The target was cell division protein ZapA from Alphaproteobacteria.

Target sequence: MAQVTVSVSDRSYTLACASGEEARLKELADYVDSKVAYLKEKLGHLSEGRALLMAAIMITDELQDVKAGHGDTMPLSTGLSEETVAGLMNDVAAELETIAAE

Starting minibinder sequence: SDAGLSPEERKERRRQRTRDAIIQFQIEFLLNKIRGLLRKIKAQPPEEREGTVEEALEALRELLRVFERNGLTGPAEQAKGFMEQARAIVA

This is the structural model for those sequences.
Amino acid sequence: MAQVTVSVSDRSYTLACASGEEARLKELADYVDSKVAYLKEKLGHLSEGRALLMAAIMITDELQDVKAGHGDTMPLSTGLSEETVAGLMNDVAAELETIAAE
Amino acid sequence: SDAGLSPEERKERRRQRTRDAIIQFQIEFLLNKIRGLLRKIKAQPPEEREGTVEEALEALRELLRVFERNGLTGPAEQAKGFMEQARAIVA
């Protein structure tokens, strides 16, 4: 039984593996980490759990490209919704105003 | 729409929608976190609020960075205003 140390989201993980699988596991971990690097570029700091979740969503989206044969795949959302963001921003503004009115 | 796009263009459009959804998800997460922190502040006596205000300011700084990194200038200016208001809670 062998071990490999991989790095994802600036954390090291030591995984047990069959002898000879070390390079494969490292290559897979590096691919996951490339998605994390992209996310940090676009979003700045992310907690480890959220970075890995978002990376997994991106990889799953790529997997669905390989599996999709017909019709449109269902998107996770319609993209950036300025209306939704504005509504949430207004909610924050309202909370701040109620605190100020005390 | 996707109707006039090649298969490669359709894949890129879908991947871009996924990337946009991830950015949207982070924005919503931070805004809901900030709302929760502000509600906690309201429930606290004024002398206990300083720590919670610092948590809210940190979440607001993260939100501002997301807006700026993604070219959302209007929301970024609103977030700066929220930070000034939050600082005033414990001033």
């Amino acid at each position: 039984m062998a071990q490999v140390t991989v790095s994802v989201s600036d954390r090291s993980y030591t995984l047990a593996c069959a002898s000879g699988e070390e390079a494969r596991l490292k290559e897979l971990a590096d691919y996951v980490d490339s998605k994390v690097a992209y996310l940090k570029e676009k979003l700045g700091h992310l907690s480890e759990g959220r970075a890995l979740l978002m990376a997994a969503i991106m990889i799953t989206d790529e997997l669905q490209d390989v599996k999709a044969g017909h019709g449109d795949t269902m998107p996770l959302s319609t993209g950036l919704s300025e209306e939704t963001v504005a509504g949430l921003m207004n909610d924050v503004a309202a909370e701040l105003e109620t605190i100020a009115a005390e | 729409s996707d109707a006039g796009l090649s298969p490669e263009e359709r894949k890129e459009r879908r991947r871009q929608r996924t990337r946009d959804a991830i950015i949207q998800f982070q924005i919503e997460f931070l805004l809901n976190k900030i709302r929760g922190l502000l509600r906690k502040i309201k429930a606290q006596p004024p002398e206990e609020r300083e720590g919670t205000v610092e948590e809210a300011l940190e979440a607001l700084r993260e939100l501002l960075r997301v807006f700026e990194r993604n070219g959302l200038t209007g929301p970024a200016e609103q977030a700066k205003g929220f930070m000034e208001q939050a600082r005033a809670i414990v001033a």

All structures and binding outcomes below were predicted by computer, and none was measured.

## Trial 1: K42A

The swap K42A left predicted binding essentially unchanged and was not kept. In helix 1, binder Lys42 had formed a salt bridge with target Glu95 and rested against Thr98 and Ile99. Alanine only grazed target Ile99 and Glu102, which suggested that the lysine's contacts were dispensable.

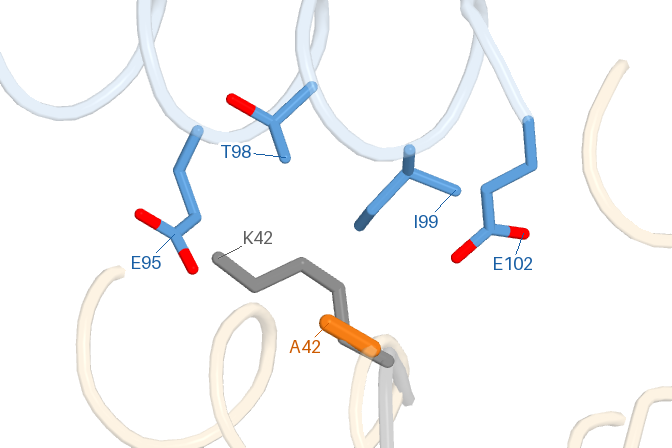
K42A beside target Glu95, Thr98, Ile99 and Glu102, with the old side chain gray, the new one orange and target residues blue. The close-ups each come from a single predicted structure, whose polar contacts are dashed; the text follows the consensus of the predictions, so the two can differ.

## Trial 2: K42L, R49K, G74E

Together, K42L, R49K and G74E were computed to be neutral, and the working design stood. Binder Leu42 gave up the salt bridge to target Glu95 but lay against Thr98, Ile99 and Glu102. In helix 2, Lys49 preserved the positive charge and the bridge to target Glu102. Binder position 74 made no lasting contact either way.

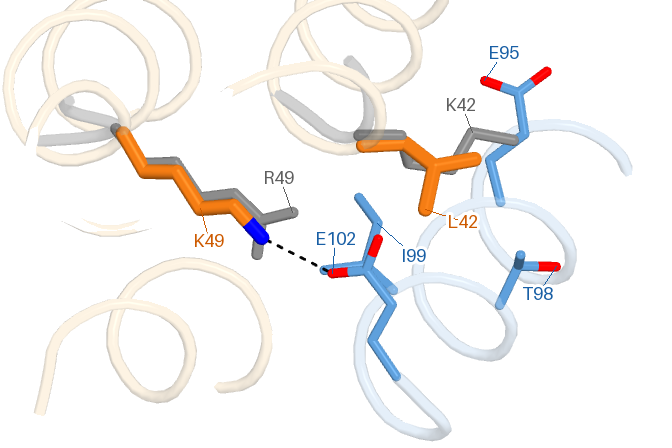
K42L and R49K with target Glu95, Thr98, Ile99 and Glu102.

## Trial 3: R19E, R69P

The calculation neither favored nor disfavored R19E with R69P, and both were dropped. Binder Arg69, in helix 2, had hydrogen-bonded to the backbone of target Glu41 and contacted Lys42, Leu43 and Gly44; proline kept none of this. Binder Glu19 only brushed target Tyr38, where arginine had rested. Neither arginine appeared essential.

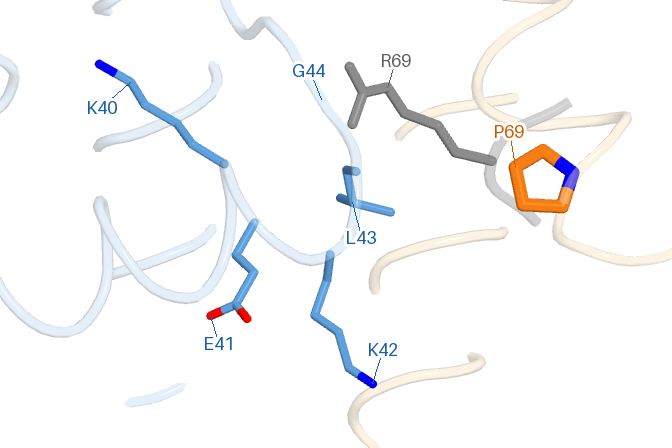
R69P with target Lys40 through Gly44.

## Trial 4: T18R, F29W, R69D

With T18R, F29W and R69D, the binder was about as likely to bind, by the model, so none was adopted. Binder Arg18 replaced threonine's hydrogen bond to target Asp61 with a salt bridge, but binder Arg14 and Arg15 lost bridges to target Asp61 and Asp65, respectively, perhaps offsetting it. Binder Trp29 stayed against target Arg50, while Asp69 lost the arginine's contacts.

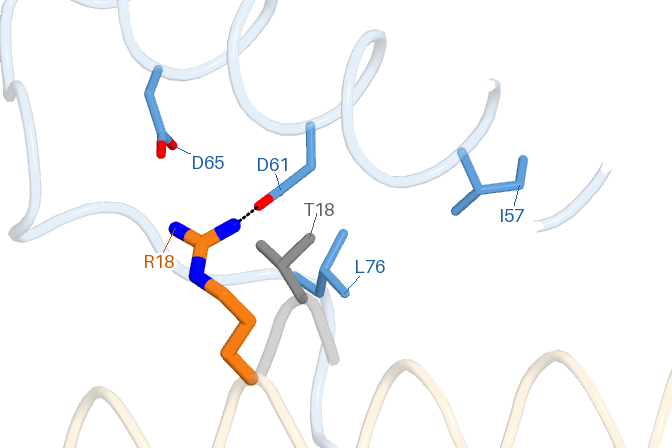
T18R with target Ile57, Asp61, Asp65 and Leu76.

## Trial 5: F25S, P75F

F25S with P75F was computed to be favorable, and both entered the working design. In helix 3, binder Pro75 had scarcely reached target Met89, whereas phenylalanine lay across Glu82, Val85, Ala86 and Met89. Binder Ser25 gave up contact with target Met54 and only grazed Arg50, and binder Ile22 lost target Ile57. The nonpolar surface covered by the new ring may have outweighed these losses, although neither swap was tested alone.

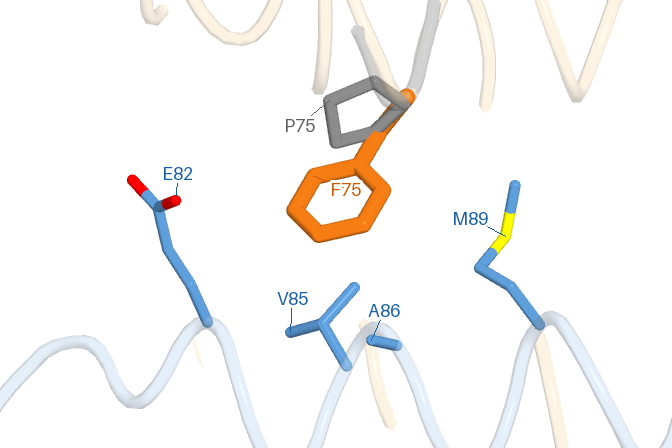
P75F with target Glu82, Val85, Ala86 and Met89.

## Trial 6: F75H

F75H made no appreciable difference to the prediction, and binder Phe75 was retained. Histidine contacted target Val85 and hydrogen-bonded to Glu82, but lost Ala86 and Met89. The polar bond may have compensated for the reduced nonpolar contact.

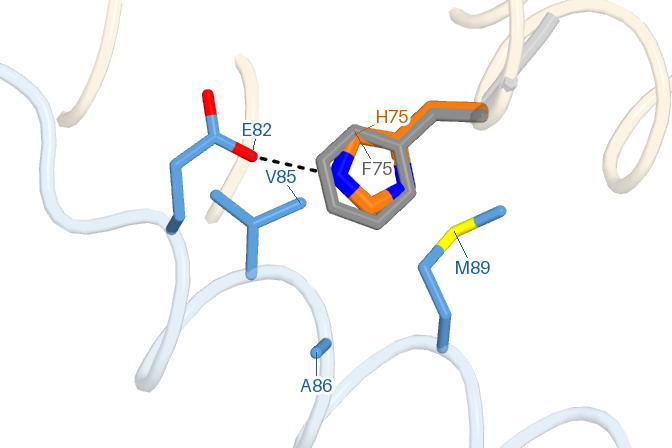
F75H with target Glu82, Val85, Ala86 and Met89.

## Trial 7: F67W, F82Y

The pair F67W and F82Y was strongly disfavored by the calculation and discarded. In helix 2, binder Phe67 had contacted target Val85 and Met89; tryptophan kept only Val85. In helix 3, Tyr82 retained target Met89, Val92, Ala93 and Leu96 and added a hydrogen bond to the Met89 backbone. Binder Phe75 also lost target Glu82. The bulkier tryptophan may have fitted poorly, but this trial alone could not separate the swaps.

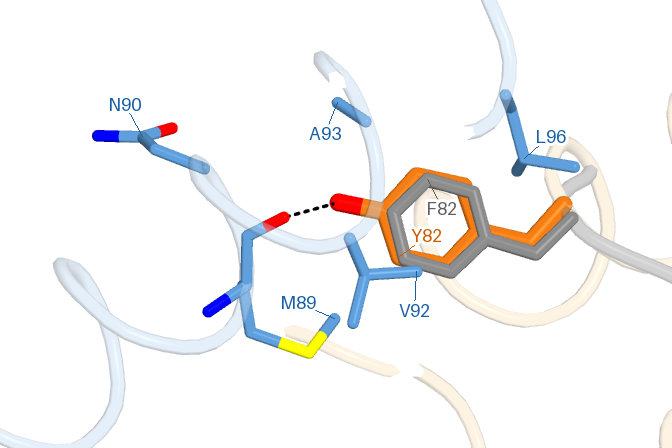
F82Y with target Met89, Asn90, Val92, Ala93 and Leu96.

## Trial 8: D20L, F82Y

Combining D20L with F82Y was computed to be neutral, and neither was kept. Binder Leu20 sat against target Gly79 and Leu80 as aspartate had, and binder Tyr82 again bonded to the backbone of target Met89. Because tyrosine was tolerated here, F67W was the likelier cause of the previous decline.

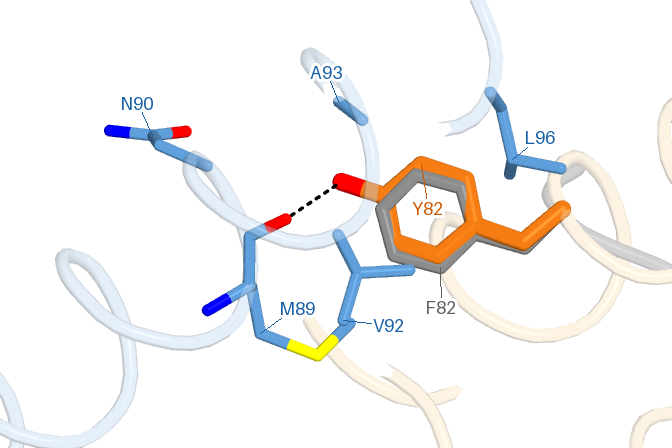
F82Y in this variant, with target Met89, Asn90, Val92, Ala93 and Leu96.

## Trial 9: I22L

I22L made the binder more likely to bind, by the model, and was carried forward. In helix 1, Ile22 had contacted target Met54 and Met58; leucine also reached Ile57, although binder Gln26 lost Met54. Leucine branches farther from the backbone and generally suits helices better, so it may have settled more easily on this nonpolar patch. The Ile57 contact was probably not the whole reason, since it had vanished in trial 2 without a net penalty.

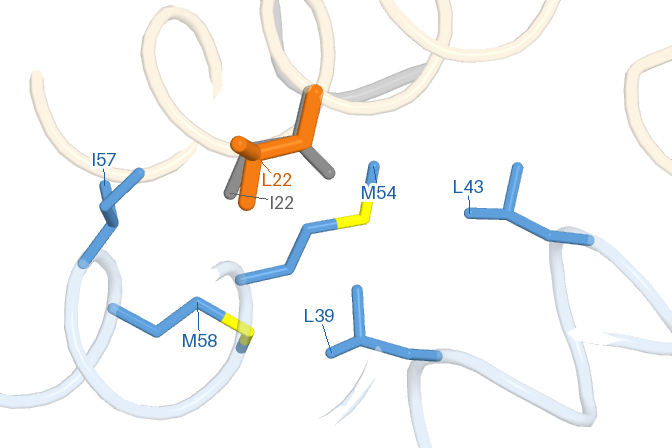
I22L with target Leu39, Leu43, Met54, Ile57 and Met58.

## Trial 10: F29Y, A86V

The calculation was indifferent to F29Y with A86V, and the working design stood. Binder Tyr29 leaned on target Arg50 as phenylalanine had, with no new bond from its hydroxyl. Binder Val86, like alanine, made only marginal contact with target Leu96.

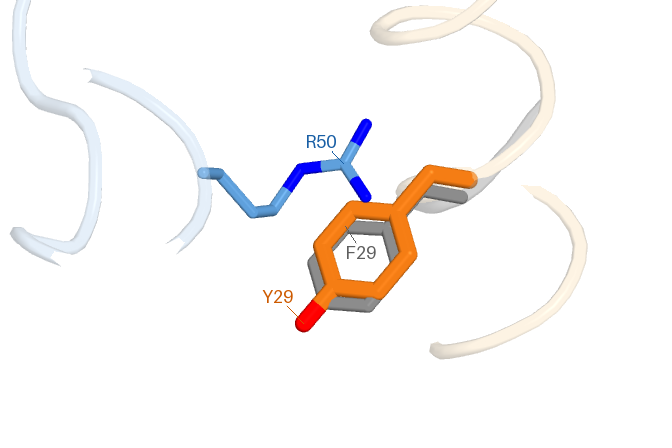
F29Y with target Arg50.

## Trial 11: A21S, F29L, R65V

A21S, F29L and R65V were jointly favored by the calculation, and all joined the working design. Binder Ala21 had only skimmed a target loop, whereas serine hydrogen-bonded to its Ser77 and to the backbone of Thr78 and Gly79. Binder Leu29 stayed against target Arg50, and position 65 traded a faint contact with target His45 for faint ones with Leu43 and Gly44. The serine's bonds offered the most plausible explanation, though no variant isolated them.

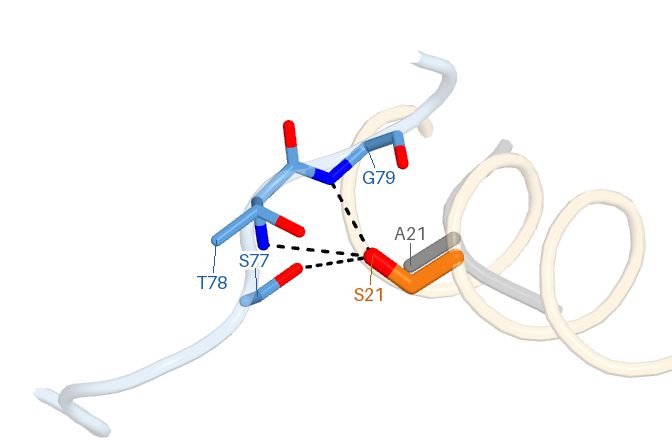
A21S with target Ser77, Thr78 and Gly79.

## Trial 12: R14K

After R14K, predicted binding was about level, and arginine was retained. Binder Lys14 maintained the salt bridges to target Asp61 and Asp65 and added a hydrogen bond to the Asp61 backbone. Either positive side chain seemed to suit this acidic patch.

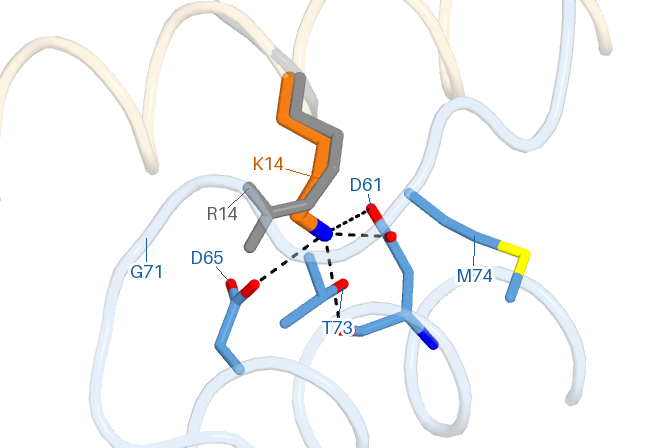
R14K with target Asp61, Asp65, Gly71, Thr73 and Met74.

## Trial 13: L22P

L22P was computed to be highly unfavorable and was rejected. Binder Leu22 had contacted target Met54, Ile57 and Met58, but proline held no stable contact. The binder shifted on the target, and its Lys11 and Arg14 lost target Asp65, while Arg15 lost Glu62. Proline lacks a backbone amide hydrogen, so it probably distorted helix 1 as well as removing a nonpolar anchor.

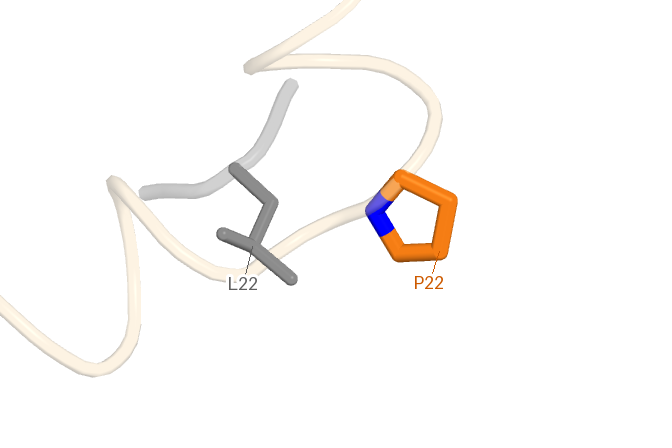
L22P with the old binder overlaid on the new pose and no target residue near enough to draw.

## Trial 14: R17L, L22Y

With R17L and L22Y, the binder was far less likely to bind, by the model, and neither was kept. Binder Tyr22 retained target Ile57 and Met58 but lost Met54, while position 17 remained peripheral. Binder Arg15, Gln26 and Leu29 lost interactions with target Asp65, Leu46 and Arg50, respectively. The ring may have been too large for leucine's site, although a contribution from R17L could not be excluded.

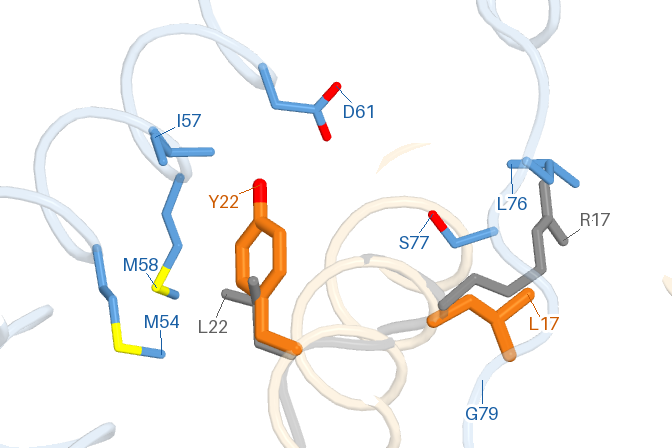
L22Y and R17L with target Met54, Ile57, Met58, Asp61, Leu76, Ser77 and Gly79.

## Trial 15: Q24K, L38W, V65L

The set Q24K, L38W and V65L was heavily disfavored by the calculation and dropped. Binder Lys24 kept target Leu80 but lost glutamine's hydrogen bond to the Ser81 backbone, and binder Ser21 lost its bond to Gly79. Binder Trp38 added target Val92 to Glu95, Leu96 and Ile99, while binder Ile34 lost Val92; Leu65 made no consistent contact. Weaker bonding to the loop, crowding by tryptophan, or both could have been responsible.

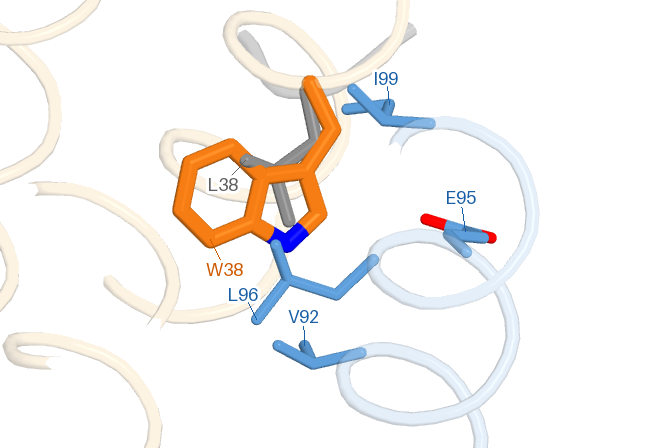
L38W with target Val92, Glu95, Leu96 and Ile99.

## Trial 16: R19P, A79R

R19P with A79R was computed to be very unfavorable, leaving the working design in place. Binder Pro19 kept target Met58 but lost Tyr38, and binder Lys11 and Arg15 lost their hold on the target's Glu62 and Asp65 patch. Binder Arg79, like alanine, only grazed target Met89. Since glutamate at position 19 had been tolerated in trial 3, disruption of helix 1 by proline seemed likelier than a need for arginine, though the swaps were not separated.

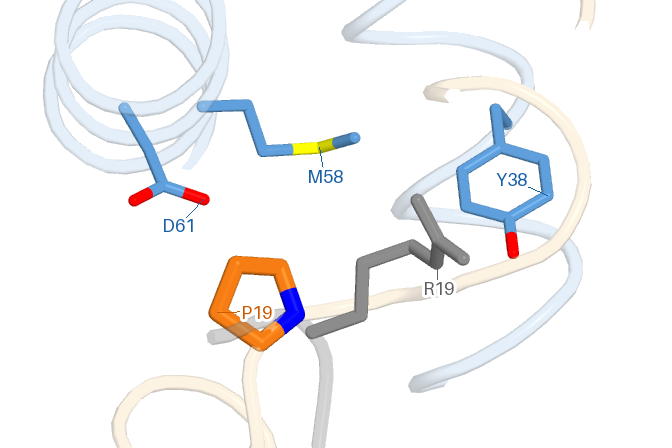
R19P with target Tyr38, Met58 and Asp61.

## Trial 17: A86V

A86V alone had no clear computed effect and was not adopted. As in trial 10, binder position 86 in helix 3 stayed at the fringe of target Leu96, so the larger side chain gained no substantial contact.

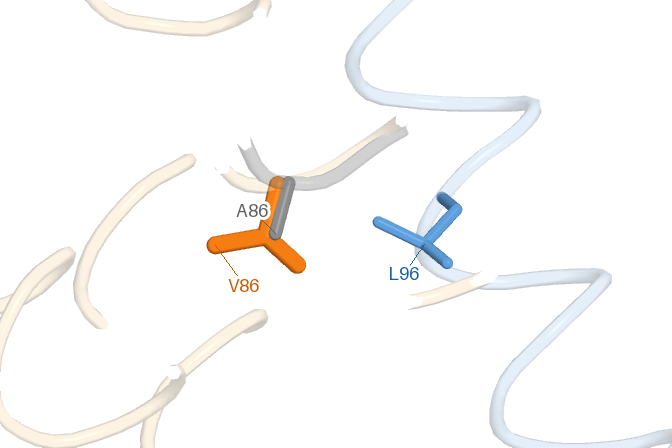
A86V with target Leu96.

## The final design

The best design overall came from trial 11 and carried A21S, I22L, F25S, F29L, R65V and P75F. By the model, it was far more likely to bind than the starting design, and its interface was predicted with confidence.

Final sequence: SDAGLSPEERKERRRQRTRDSLIQSQIELLLNKIRGLLRKIKAQPPEEREGTVEEALEALRELLVVFERNGLTGFAEQAKGFMEQARAIVA

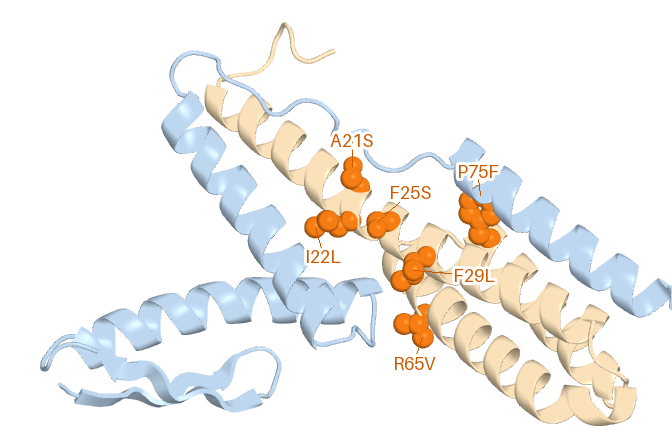
The final complex, with the target pale blue, the binder pale orange and side chains that differ from the start as orange spheres.

## What the predictions favored

In binder helix 1, the predictions favored leucine at position 22 against target Met54, Ile57 and Met58. The preferred design also had polar Ser21 and Gln24 bonded to the target loop from Ser77 to Ser81, and Ser25 and Gln26 bonded to target Arg50. Positive residues at binder positions 14 and 15 faced target Asp61, Glu62 and Asp65, with arginine or lysine serving at 14.

Nonpolar binder side chains at positions 27, 31, 34, 38, 67 and 82 covered the target helix from Val85 to Ile99, though the first three were never varied. A ring suited position 75, either phenylalanine or histidine, and position 82 accepted phenylalanine or tyrosine. Binder positions 29, 42, 69 and 86 were permissive.

The predictions argued against proline in the contacting stretch of helix 1, most directly at position 22 and probably at 19. On evidence from combined swaps only, they also argued against tyrosine at 22, tryptophan at 38 or 67, and lysine at 24.